Client: A methionine sits among lysines on a helical face of my target, a TCTP domain-containing protein from Entamoeba. What does such a surface want from a nanobody?

The target sequence is: MIVFADIFTDDEMFSDSFNPTVEGCMYVVKAKFVVKKEEDFGIACNADEDAEEGAAGEAGEANVEKVIDVVDNAHLVEQAFTKTEYMAHIKGYMKKMADYLQQNHPEKLDQFKVDATAFVKKVIGAFKDCSFYSGESCDTDNGMVAVAMYHDGVNPTFYFFKDGLKENKY

The starting nanobody is: QVQLVESGGGLVQSGDSLRLSCTASGRSVKNWLLGWYRQAPGKRRELVADILFGILTNYADSVKGRFTISRDNTKDTVYLQMNSLKPEDTAVYYCNAEDIMAQEQYWGKGTQVTVSS

Computed backbone of the complex, before any changes:
């Protein structure tokens, strides 16, 4: 099993079990909602409660929880950003990435700059359809903020900066 | 409203260098995508180089290693250093500034660069 961790914070971001693909400078993870808690339904003997099946993602019972699979697995934390706050974050992160790549992987730097520019424009252009996730430490000053996009309105696609990750083999 | 003013164009010989400047006025363009495009007679306008955040630089293949885009962090000015100029670099060079947050672009009037053989 390979775990992809943030090179700056060491936070786990996702594992190879999520079948990441590559688009430009990004790992792309197609996530899905899953039921975290198993709930009784249709078999409860308690006359004072109604139970509903949680597999379809119906909201209405406190005992049914739907979570995004990669978020739950890596303990990713949703971050609230305005466009202005995201721009400030990503500017700082791009500086850290450029400095890191210049020192450690200079052959990757030119392509990273091209792909990162395109990705930032994509995120800002579709900002209302994006959600943002940090690693478990919530260190958005130093670490990556993954972007989740709802291309089909049902399941989010997560984007992680490929060159900002290290592989930990277990 | 943003106005862009290019300068530094001219007539030079093959192998010479030129430095183009573009100064923005009206609003700060500090976090904008700033770039240089060129258009030769009978050809389409093409990207030469752009820069985002003063950090993320892109270059057309035909100018890599010869041209350098940069900006002054204290000014609303973007530069294009053009070294080892060739006759095929002859074009009108246009400054572009894009406010990616507002999805608005602004263009300069252009500056002529002519490289004689």
């Amino acid at each position: 099993m390979i775990v992809f961790a943030d090179i700056f914070t060491d936070d786990e971001m996702f594992s190879d079990s999520f079948n990441p693909t590559v688009e430009g400078c990004m790992y792309v993870v197609k996530a899905k909602f899953v039921v975290k808690k198993e709930e009784d339904f249709g078999i409860a003997c308690n006359a004072d409660e109604d139970a509903e099946e949680g597999a379809a993602g119906e909201a209405g019972e406190a005992n049914v929880e739907k979570v995004i699979d990669v978020v739950d697995n890596a303990h990713l934390v949703e971050q609230a950003f305005t466009k202005t706050e995201y721009m400030a974050h990503i500017k700082g992160y791009m500086k850290k990435m450029a400095d890191y790549l210049q020192q450690n992987h200079p052959e990757k730097l030119d392509q990273f700059k091209v792909d990162a520019t395109a990705f930032v424009k994509k995120v800002i252009g579709a900002f209302k359809d994006c959600s943002f996730y940090s690693g478990e430490s919530c260190d958005t000053d130093n670490g990556m903020v993954a972007v989740a996009m709802y291309h089909d309105g049902v399941n989010p696609t997560f984007y992680f900066f490929k060159d900002g990750l290290k592989e930990n083999k277990y | 409203q943003v106005q862009l003013v290019e300068s530094g164009g001219g007539l030079v010989q093959s192998g010479d260098s030129l430095r183009l400047s573009c100064t923005a006025s009206g609003r700060s363009v500090k976090n904008w995508l700033l770039g240089w495009y060129r258009q030769a007679p009978g050809k389409r306008r093409e990207l030469v180089a752009d820069i985002l955040f003063g950090i993320l630089t892109n270059y057309a293949d035909s100018v890599k290693g010869r041209f350098t885009i940069s900006r002054d962090n204290t000014k609303d000015t973007v530069y294009l250093q053009m070294n080892s100029l060739k006759p095929e670099d002859t074009a009108v060079y246009y400054c572009n500034a894009e406010d990616i947050m507002a999805q608005e672009q602004y263009w300069g009037k252009g500056t002529q660069v002519t490289v004689s053989s």

Consultant: That methionine is the target's Met87, and the binder reaches it with both CDR2 and CDR3. Every structure and binding outcome here comes from computation, and none from measurement. Numbering runs sequentially along each chain, without an antibody scheme. Each mutant is built on and compared with the best design so far, which I call the reference.

Client: What does W32M do? The binder's Trp32, in CDR1, has no consistent contact with the target.

Consultant: It ranks about level with the start, which remains the reference. Met32 makes no stable contact either, and the binder's Lys30 is no longer close to the target's Lys91. The interface seems indifferent to this exchange.

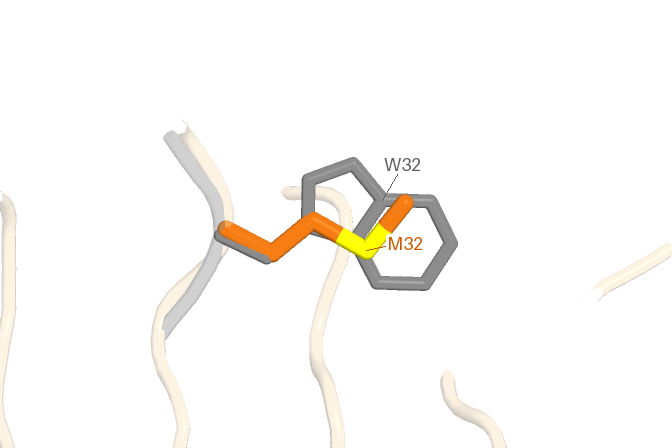
W32M is shown with the old side chain gray and the new one orange; target residues, blue in other close-ups, are too distant to be drawn. Only one of the repeated predictions is pictured each time, with dashes for its possible hydrogen bonds; the discussion ignores those that don't recur across predictions.

Client: What about F53V? Phe53, in CDR2, rests against the target's Met87, Ile90, Lys91 and Val120.

Consultant: The calculation strongly disfavors it. Val53 keeps only the Lys91 contact. Valine is hydrophobic too, but probably too short to reach across the nonpolar patch that the ring covers.

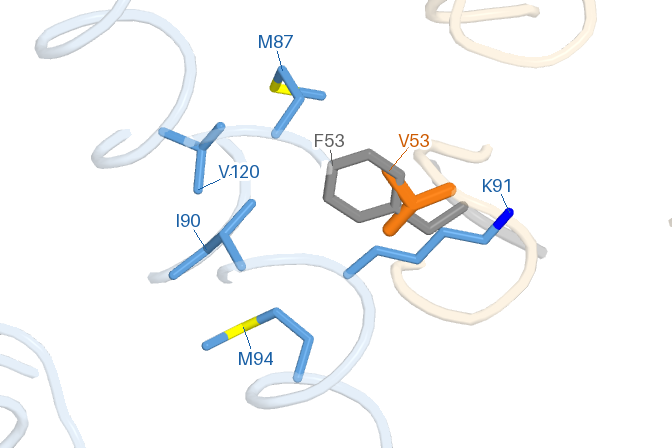
F53V is shown with the target's Met87, Ile90, Lys91, Met94 and Val120.

Client: Glu98, in CDR3, forms a salt bridge with the target's Lys121. How does E98D fare?

Consultant: Predicted binding is essentially unchanged, so Glu98 stays. Asp98 keeps the salt bridge, although the binder's Leu52 loses touch with the target's Thr117. The flexible lysine can apparently meet an acid of either length.

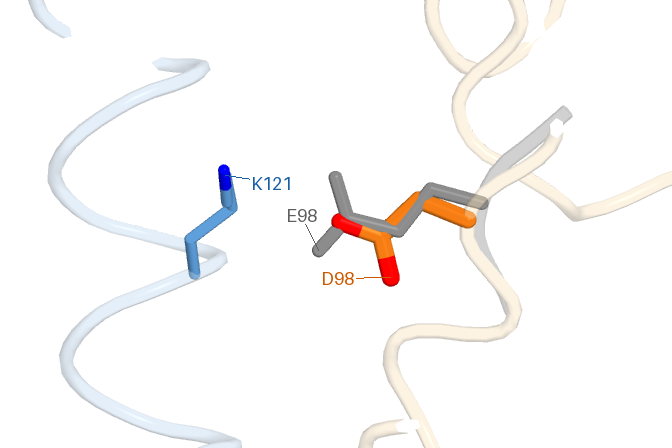
E98D appears beside the target's Lys121.

Client: And I55L? Ile55, in CDR2, lies against the target's Lys95.

Consultant: It ranks about the same and is not kept. Leu55 touches the target's Met94 as well as Lys95, and its backbone hydrogen-bonds to Lys113. Meanwhile the binder's Ile100 loses contact with the target's Lys121, so the gains and the loss may cancel.

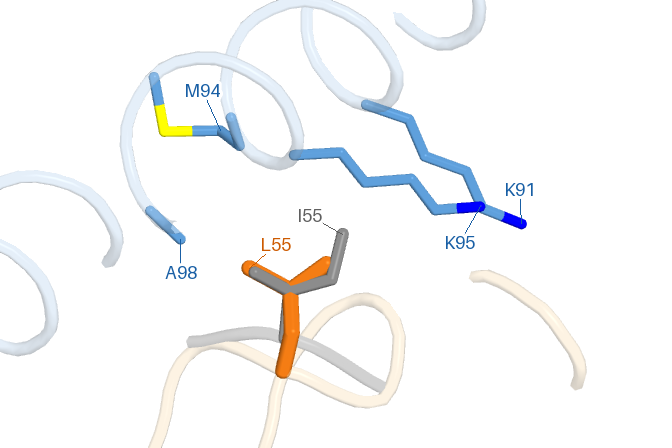
I55L is shown with the target's Lys91, Met94, Lys95 and Ala98.

Client: Leu52, also in CDR2, contacts the target's Thr117 and Val120. What happens with L52P?

Consultant: It is predicted to weaken binding. Pro52 retains only Thr117, and the binder's Leu33 and Phe53 lose the target's Lys121 and Ile90, respectively. New polar links, from the binder's Thr57 and Lys64 to the target's Lys113 and Asp110, do not compensate. Proline may distort the loop as well as shortening its reach.

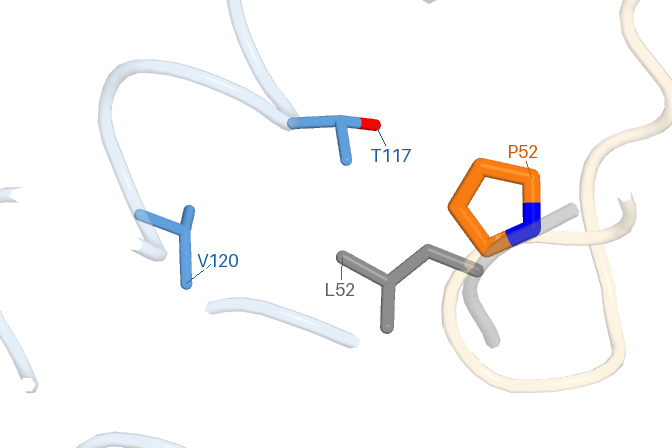
L52P is shown against the target's Thr117 and Val120.

Client: How about I55T, which puts a polar side chain where isoleucine meets the target's Lys95?

Consultant: The calculation has no clear preference, and Ile55 remains. Thr55 still lies against Lys95. With isoleucine, leucine and threonine all comparable, this position looks tolerant.

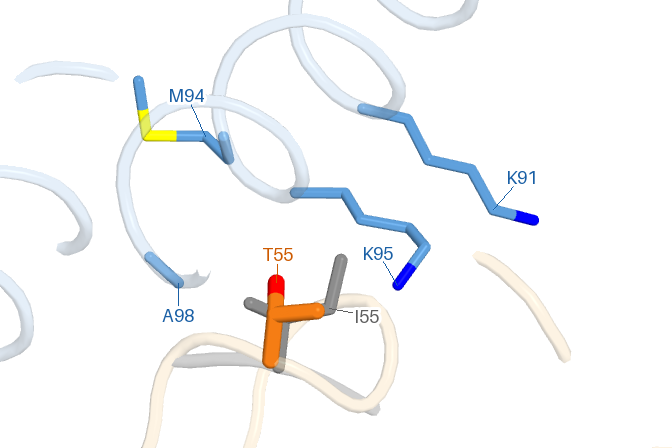
I55T appears with the target's Lys91, Met94, Lys95 and Ala98.

Client: What of K30D+L56S? Lys30, in CDR1, sits near the like charge of the target's Lys91, while Leu56, in CDR2, nestles against the target's Met94, Lys113 and Ala116.

Consultant: This mutant ranks far lower. Asp30 forms a salt bridge with Lys91, but Ser56 only grazes Lys113, and the binder's Ile100 loses the target's Met87. Giving up leucine's nonpolar packing may outweigh the charge pairing, though this mutant alone cannot separate the two replacements.

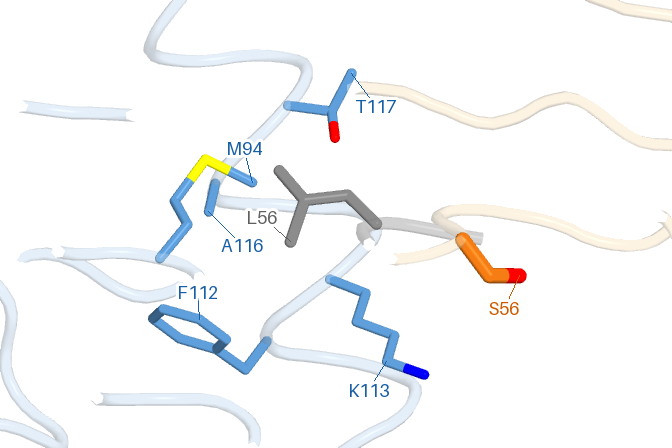
L56S is shown with the target's Met94, Phe112, Lys113, Ala116 and Thr117.

Client: Met101, in CDR3, lies along the target's Lys83, Thr84 and Met87, with its backbone hydrogen-bonded to Lys83. What does M101W give?

Consultant: A large predicted loss of binding. The mutant cannot be placed reliably on the target, so its contacts are uncertain. A rigid, bulky indole may not fit where the flexible methionine lies.

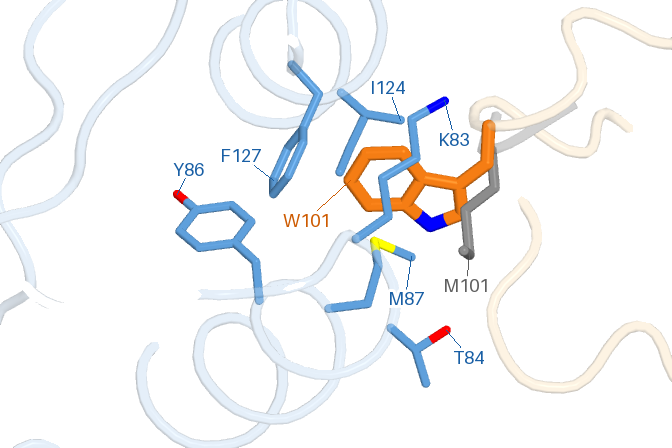
M101W is overlaid on the earlier design's pose, with the target's Lys83, Thr84, Tyr86, Met87, Ile124 and Phe127.

Client: And Q103Y? Gln103, in CDR3, just brushes the target's Gly125.

Consultant: It is disfavored by the calculation. Tyr103 rests on Gly125 and hydrogen-bonds to its backbone, so the contacts do not explain the decline.

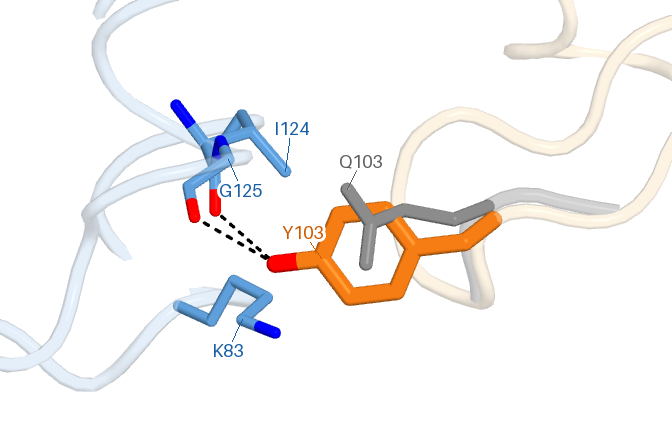
Q103Y is shown near the target's Lys83, Ile124 and Gly125.

Client: Val29, in CDR1, makes no lasting contact with the target. How does V29T do?

Consultant: It ranks higher and becomes the reference. Thr29 has no lasting contact either. An effect on the shape of the loop is possible, but nothing in the contacts accounts for the gain.

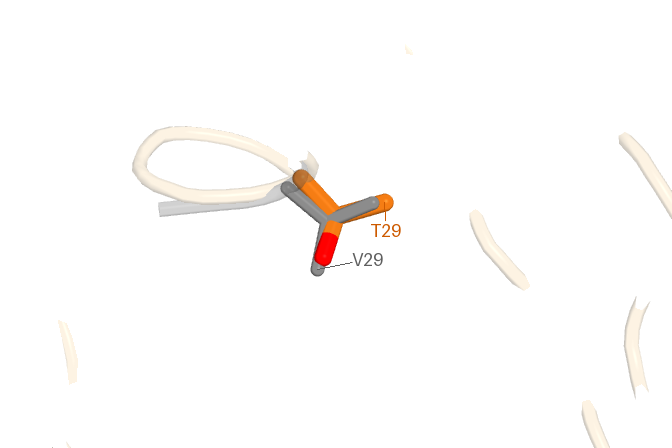
V29T is shown with no target residue near enough to draw.

Client: With Thr29 in place, what about Q103L, at the glutamine that skims the target's Gly125?

Consultant: It ranks far below the reference. Leu103 has no stable target contact, while the binder's Phe53 picks up the target's Val120, a contact that comes and goes between models. Neither explains so large a drop. Since tyrosine also loses here, glutamine may suit the loop or its exposure to water.

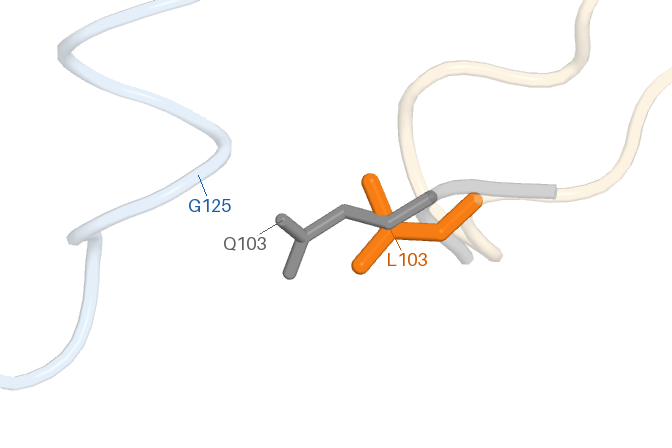
Q103L appears with the target's Gly125.

Client: How does K30A+N58K compare? In this reference, the binder's Lys30 only grazes the target's Lys91, and Asn58, in CDR2, leans on the target's Val114.

Consultant: The pair is predicted to strengthen binding, and both replacements join Thr29 in the reference. Ala30 still grazes Lys91, and Lys58 still leans on Val114. Removing a positive charge near Lys91 could help, as could laying lysine's long hydrocarbon stem against valine, but neither replacement can be credited alone.

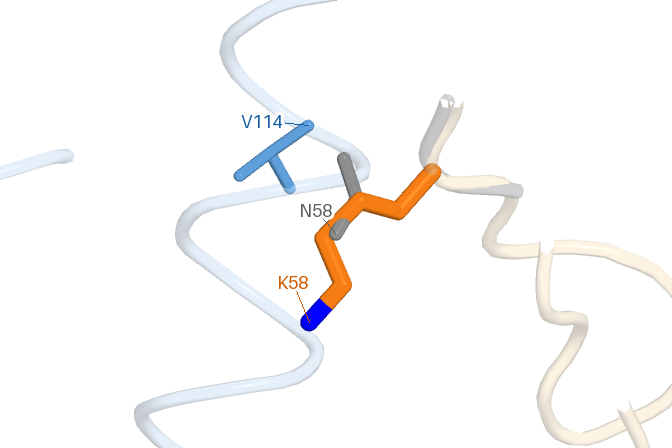
N58K is shown beside the target's Val114.

Client: What about F53Y+T57S, both in CDR2? Phe53 now touches the target's Met87, Ile90, Lys91, Met94 and Val120, and Thr57 lightly meets the target's Lys113 and Val114.

Consultant: This mutant is heavily disfavored by the calculation. Ser57 gains a hydrogen bond to Lys113, but Tyr53 keeps only Met87 and Lys91. A hydroxyl is costly to bury among nonpolar side chains, which makes tyrosine the likelier cause, although its effect is not isolated.

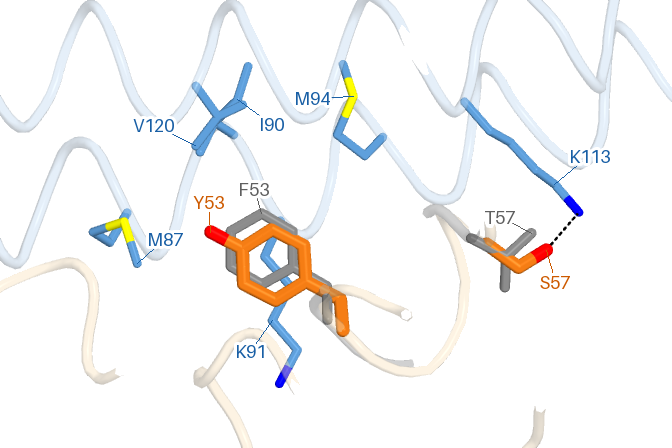
F53Y+T57S is shown with the target's Met87, Ile90, Lys91, Met94, Lys113 and Val120.

Client: And M101Y? The binder's Met101 currently sits against the target's Lys83 and Met87.

Consultant: It ranks much lower. The nanobody adopts a different pose, with Tyr101 against the target's Met94, Ala98, Phe112 and Lys113, hydrogen-bonding to Thr117 and the Lys113 backbone. Those contacts belong to another arrangement and do not add to the original one. Together with the tryptophan result, this suggests that methionine's site accommodates large rings poorly.

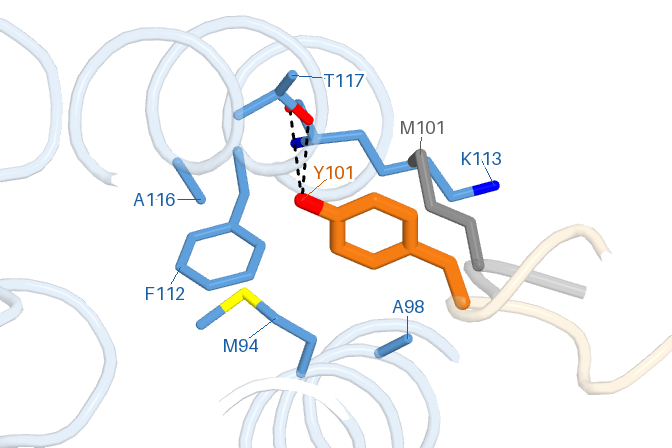
M101Y is shown with the old binder overlaid on the new pose, beside the target's Met94, Ala98, Phe112, Lys113, Ala116 and Thr117.

Client: Ile100, in CDR3, contacts the target's Met87 and Lys121. What does I100P do?

Consultant: Predicted binding weakens. Pro100 makes only glancing contact with the target's Met87 and Ile124. Proline probably lacks isoleucine's reach, and it may also constrain the backbone next to the binder's Met101.

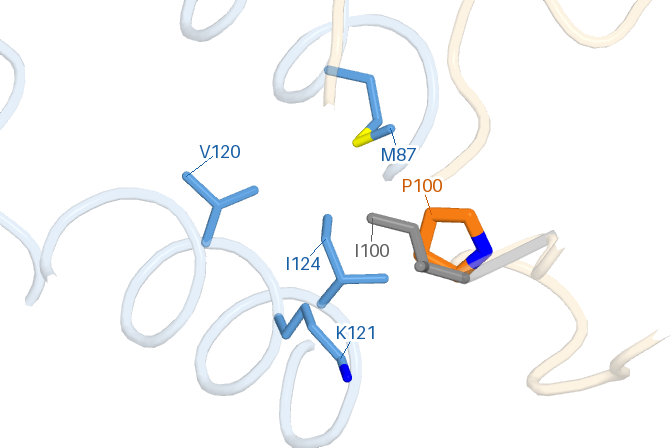
I100P appears with the target's Met87, Val120, Lys121 and Ile124.

Client: What happens with A30D, where the binder's alanine scarcely reaches the target's Lys91?

Consultant: The calculation favors it, and Asp30 enters the reference. It forms a salt bridge with Lys91, the likely source of the gain. The same bridge appears in K30D+L56S, which points to the serine as that mutant's problem, although the backgrounds differ. A useful replacement can be hidden by its partner.

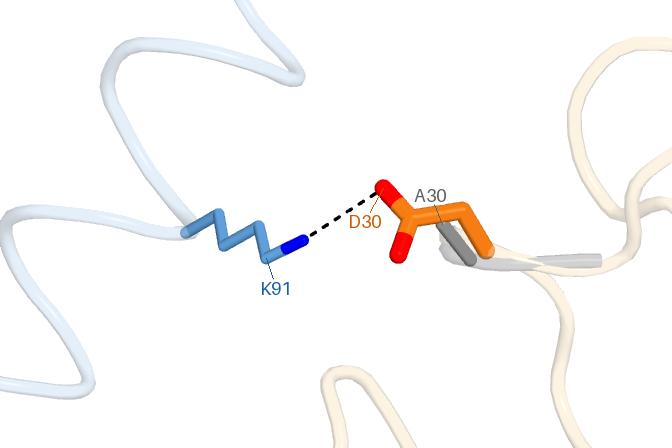
A30D is shown next to the target's Lys91.

Client: How about L56V+E98G? The binder's Leu56 touches the target's Met94, Lys113 and Ala116, and its Glu98 pairs with the target's Lys121.

Consultant: It is predicted to weaken binding greatly. Val56 keeps Met94 and Lys113 but misses Ala116, and Gly98 cannot form the salt bridge. The binder's Leu52 also loses the target's Val120, while its Thr57 gains a hydrogen bond to Lys113. Reduced packing, the missing charge and a floppier CDR3 could all contribute, in unknown shares.

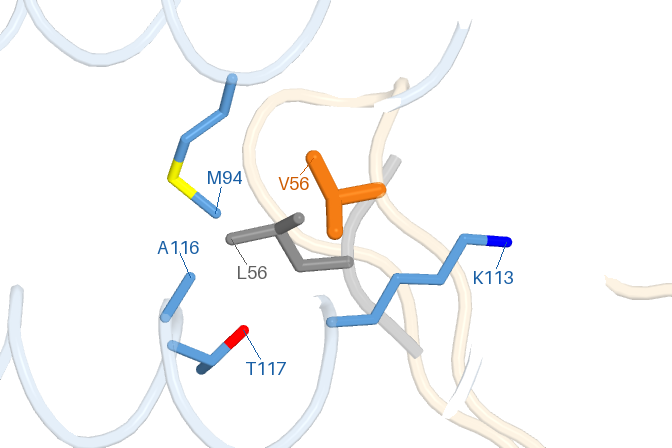
L56V is shown with the target's Met94, Lys113, Ala116 and Thr117.

Client: What does F53V do in the present reference, where the binder's Phe53 covers the target's Met87, Ile90, Lys91 and Met94?

Consultant: It ranks lower, so Phe53 stays. Val53 again touches only Lys91, and the binder's Asn31 loses its hydrogen bond to that lysine. The binder's Ile55 gains contacts with Lys91 and Met94, which may explain why the drop is smaller than in the starting design.

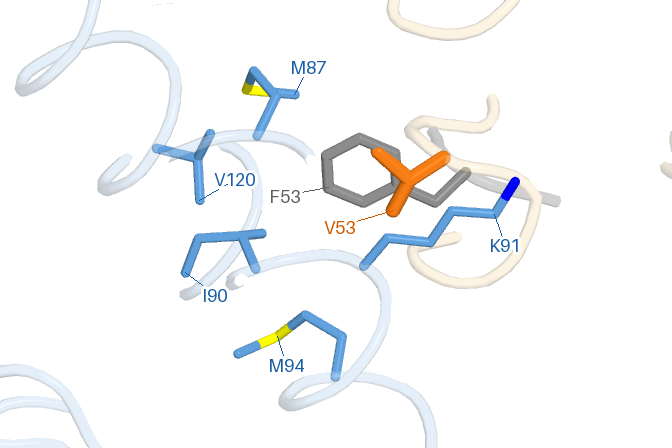
F53V appears among the target's Met87, Ile90, Lys91, Met94 and Val120.

Client: Which design comes out best overall?

Consultant: The one carrying V29T+K30D+N58K relative to the start. It ranks far higher than the starting nanobody, and its interface is predicted with confidence.

Its sequence is: QVQLVESGGGLVQSGDSLRLSCTASGRSTDNWLLGWYRQAPGKRRELVADILFGILTKYADSVKGRFTISRDNTKDTVYLQMNSLKPEDTAVYYCNAEDIMAQEQYWGKGTQVTVSS

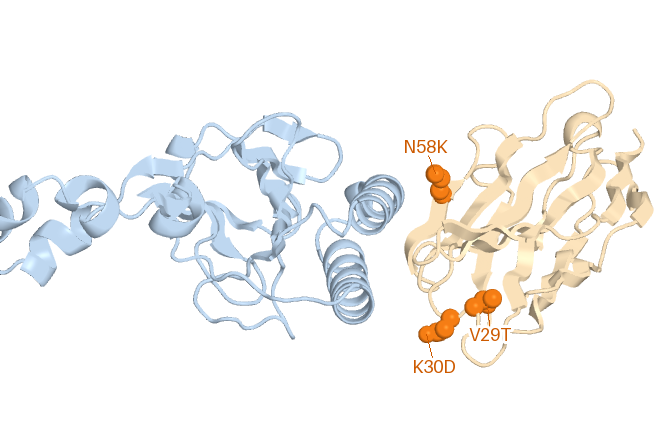
The whole final complex is shown with the target pale blue, the binder pale orange and the side chains that differ from the start as orange spheres.

Client: So what does this target want from a binder?

Consultant: The predictions favor a closely fitted hydrophobic center. On the binder, that means phenylalanine at 53 over the target's Met87, Ile90 and Met94, flanked by leucine at 52 against Thr117 and Val120 and leucine at 56 against Met94 and Ala116. The case for Leu56 rests on paired replacements. In CDR3, they favor isoleucine at 100 and a flexible methionine at 101, both meeting the target's Met87.

Around that center, they favor acids facing the target's lysines: Asp30 for Lys91, and glutamate or aspartate at binder position 98 for Lys121. The binder's Thr29 and Gln103 are preferred for reasons the contacts do not reveal, and Lys58 is carried along without separate evidence. Binder positions 32 and 55 tolerate the replacements tried.

The calculations argue against proline at 52 or 100, large aromatics at 101 and a short side chain at 53, and probably also against tyrosine at 53 or a smaller residue at 56. An added hydrogen bond is no guarantee of better predicted binding, especially when nonpolar packing is lost along the way.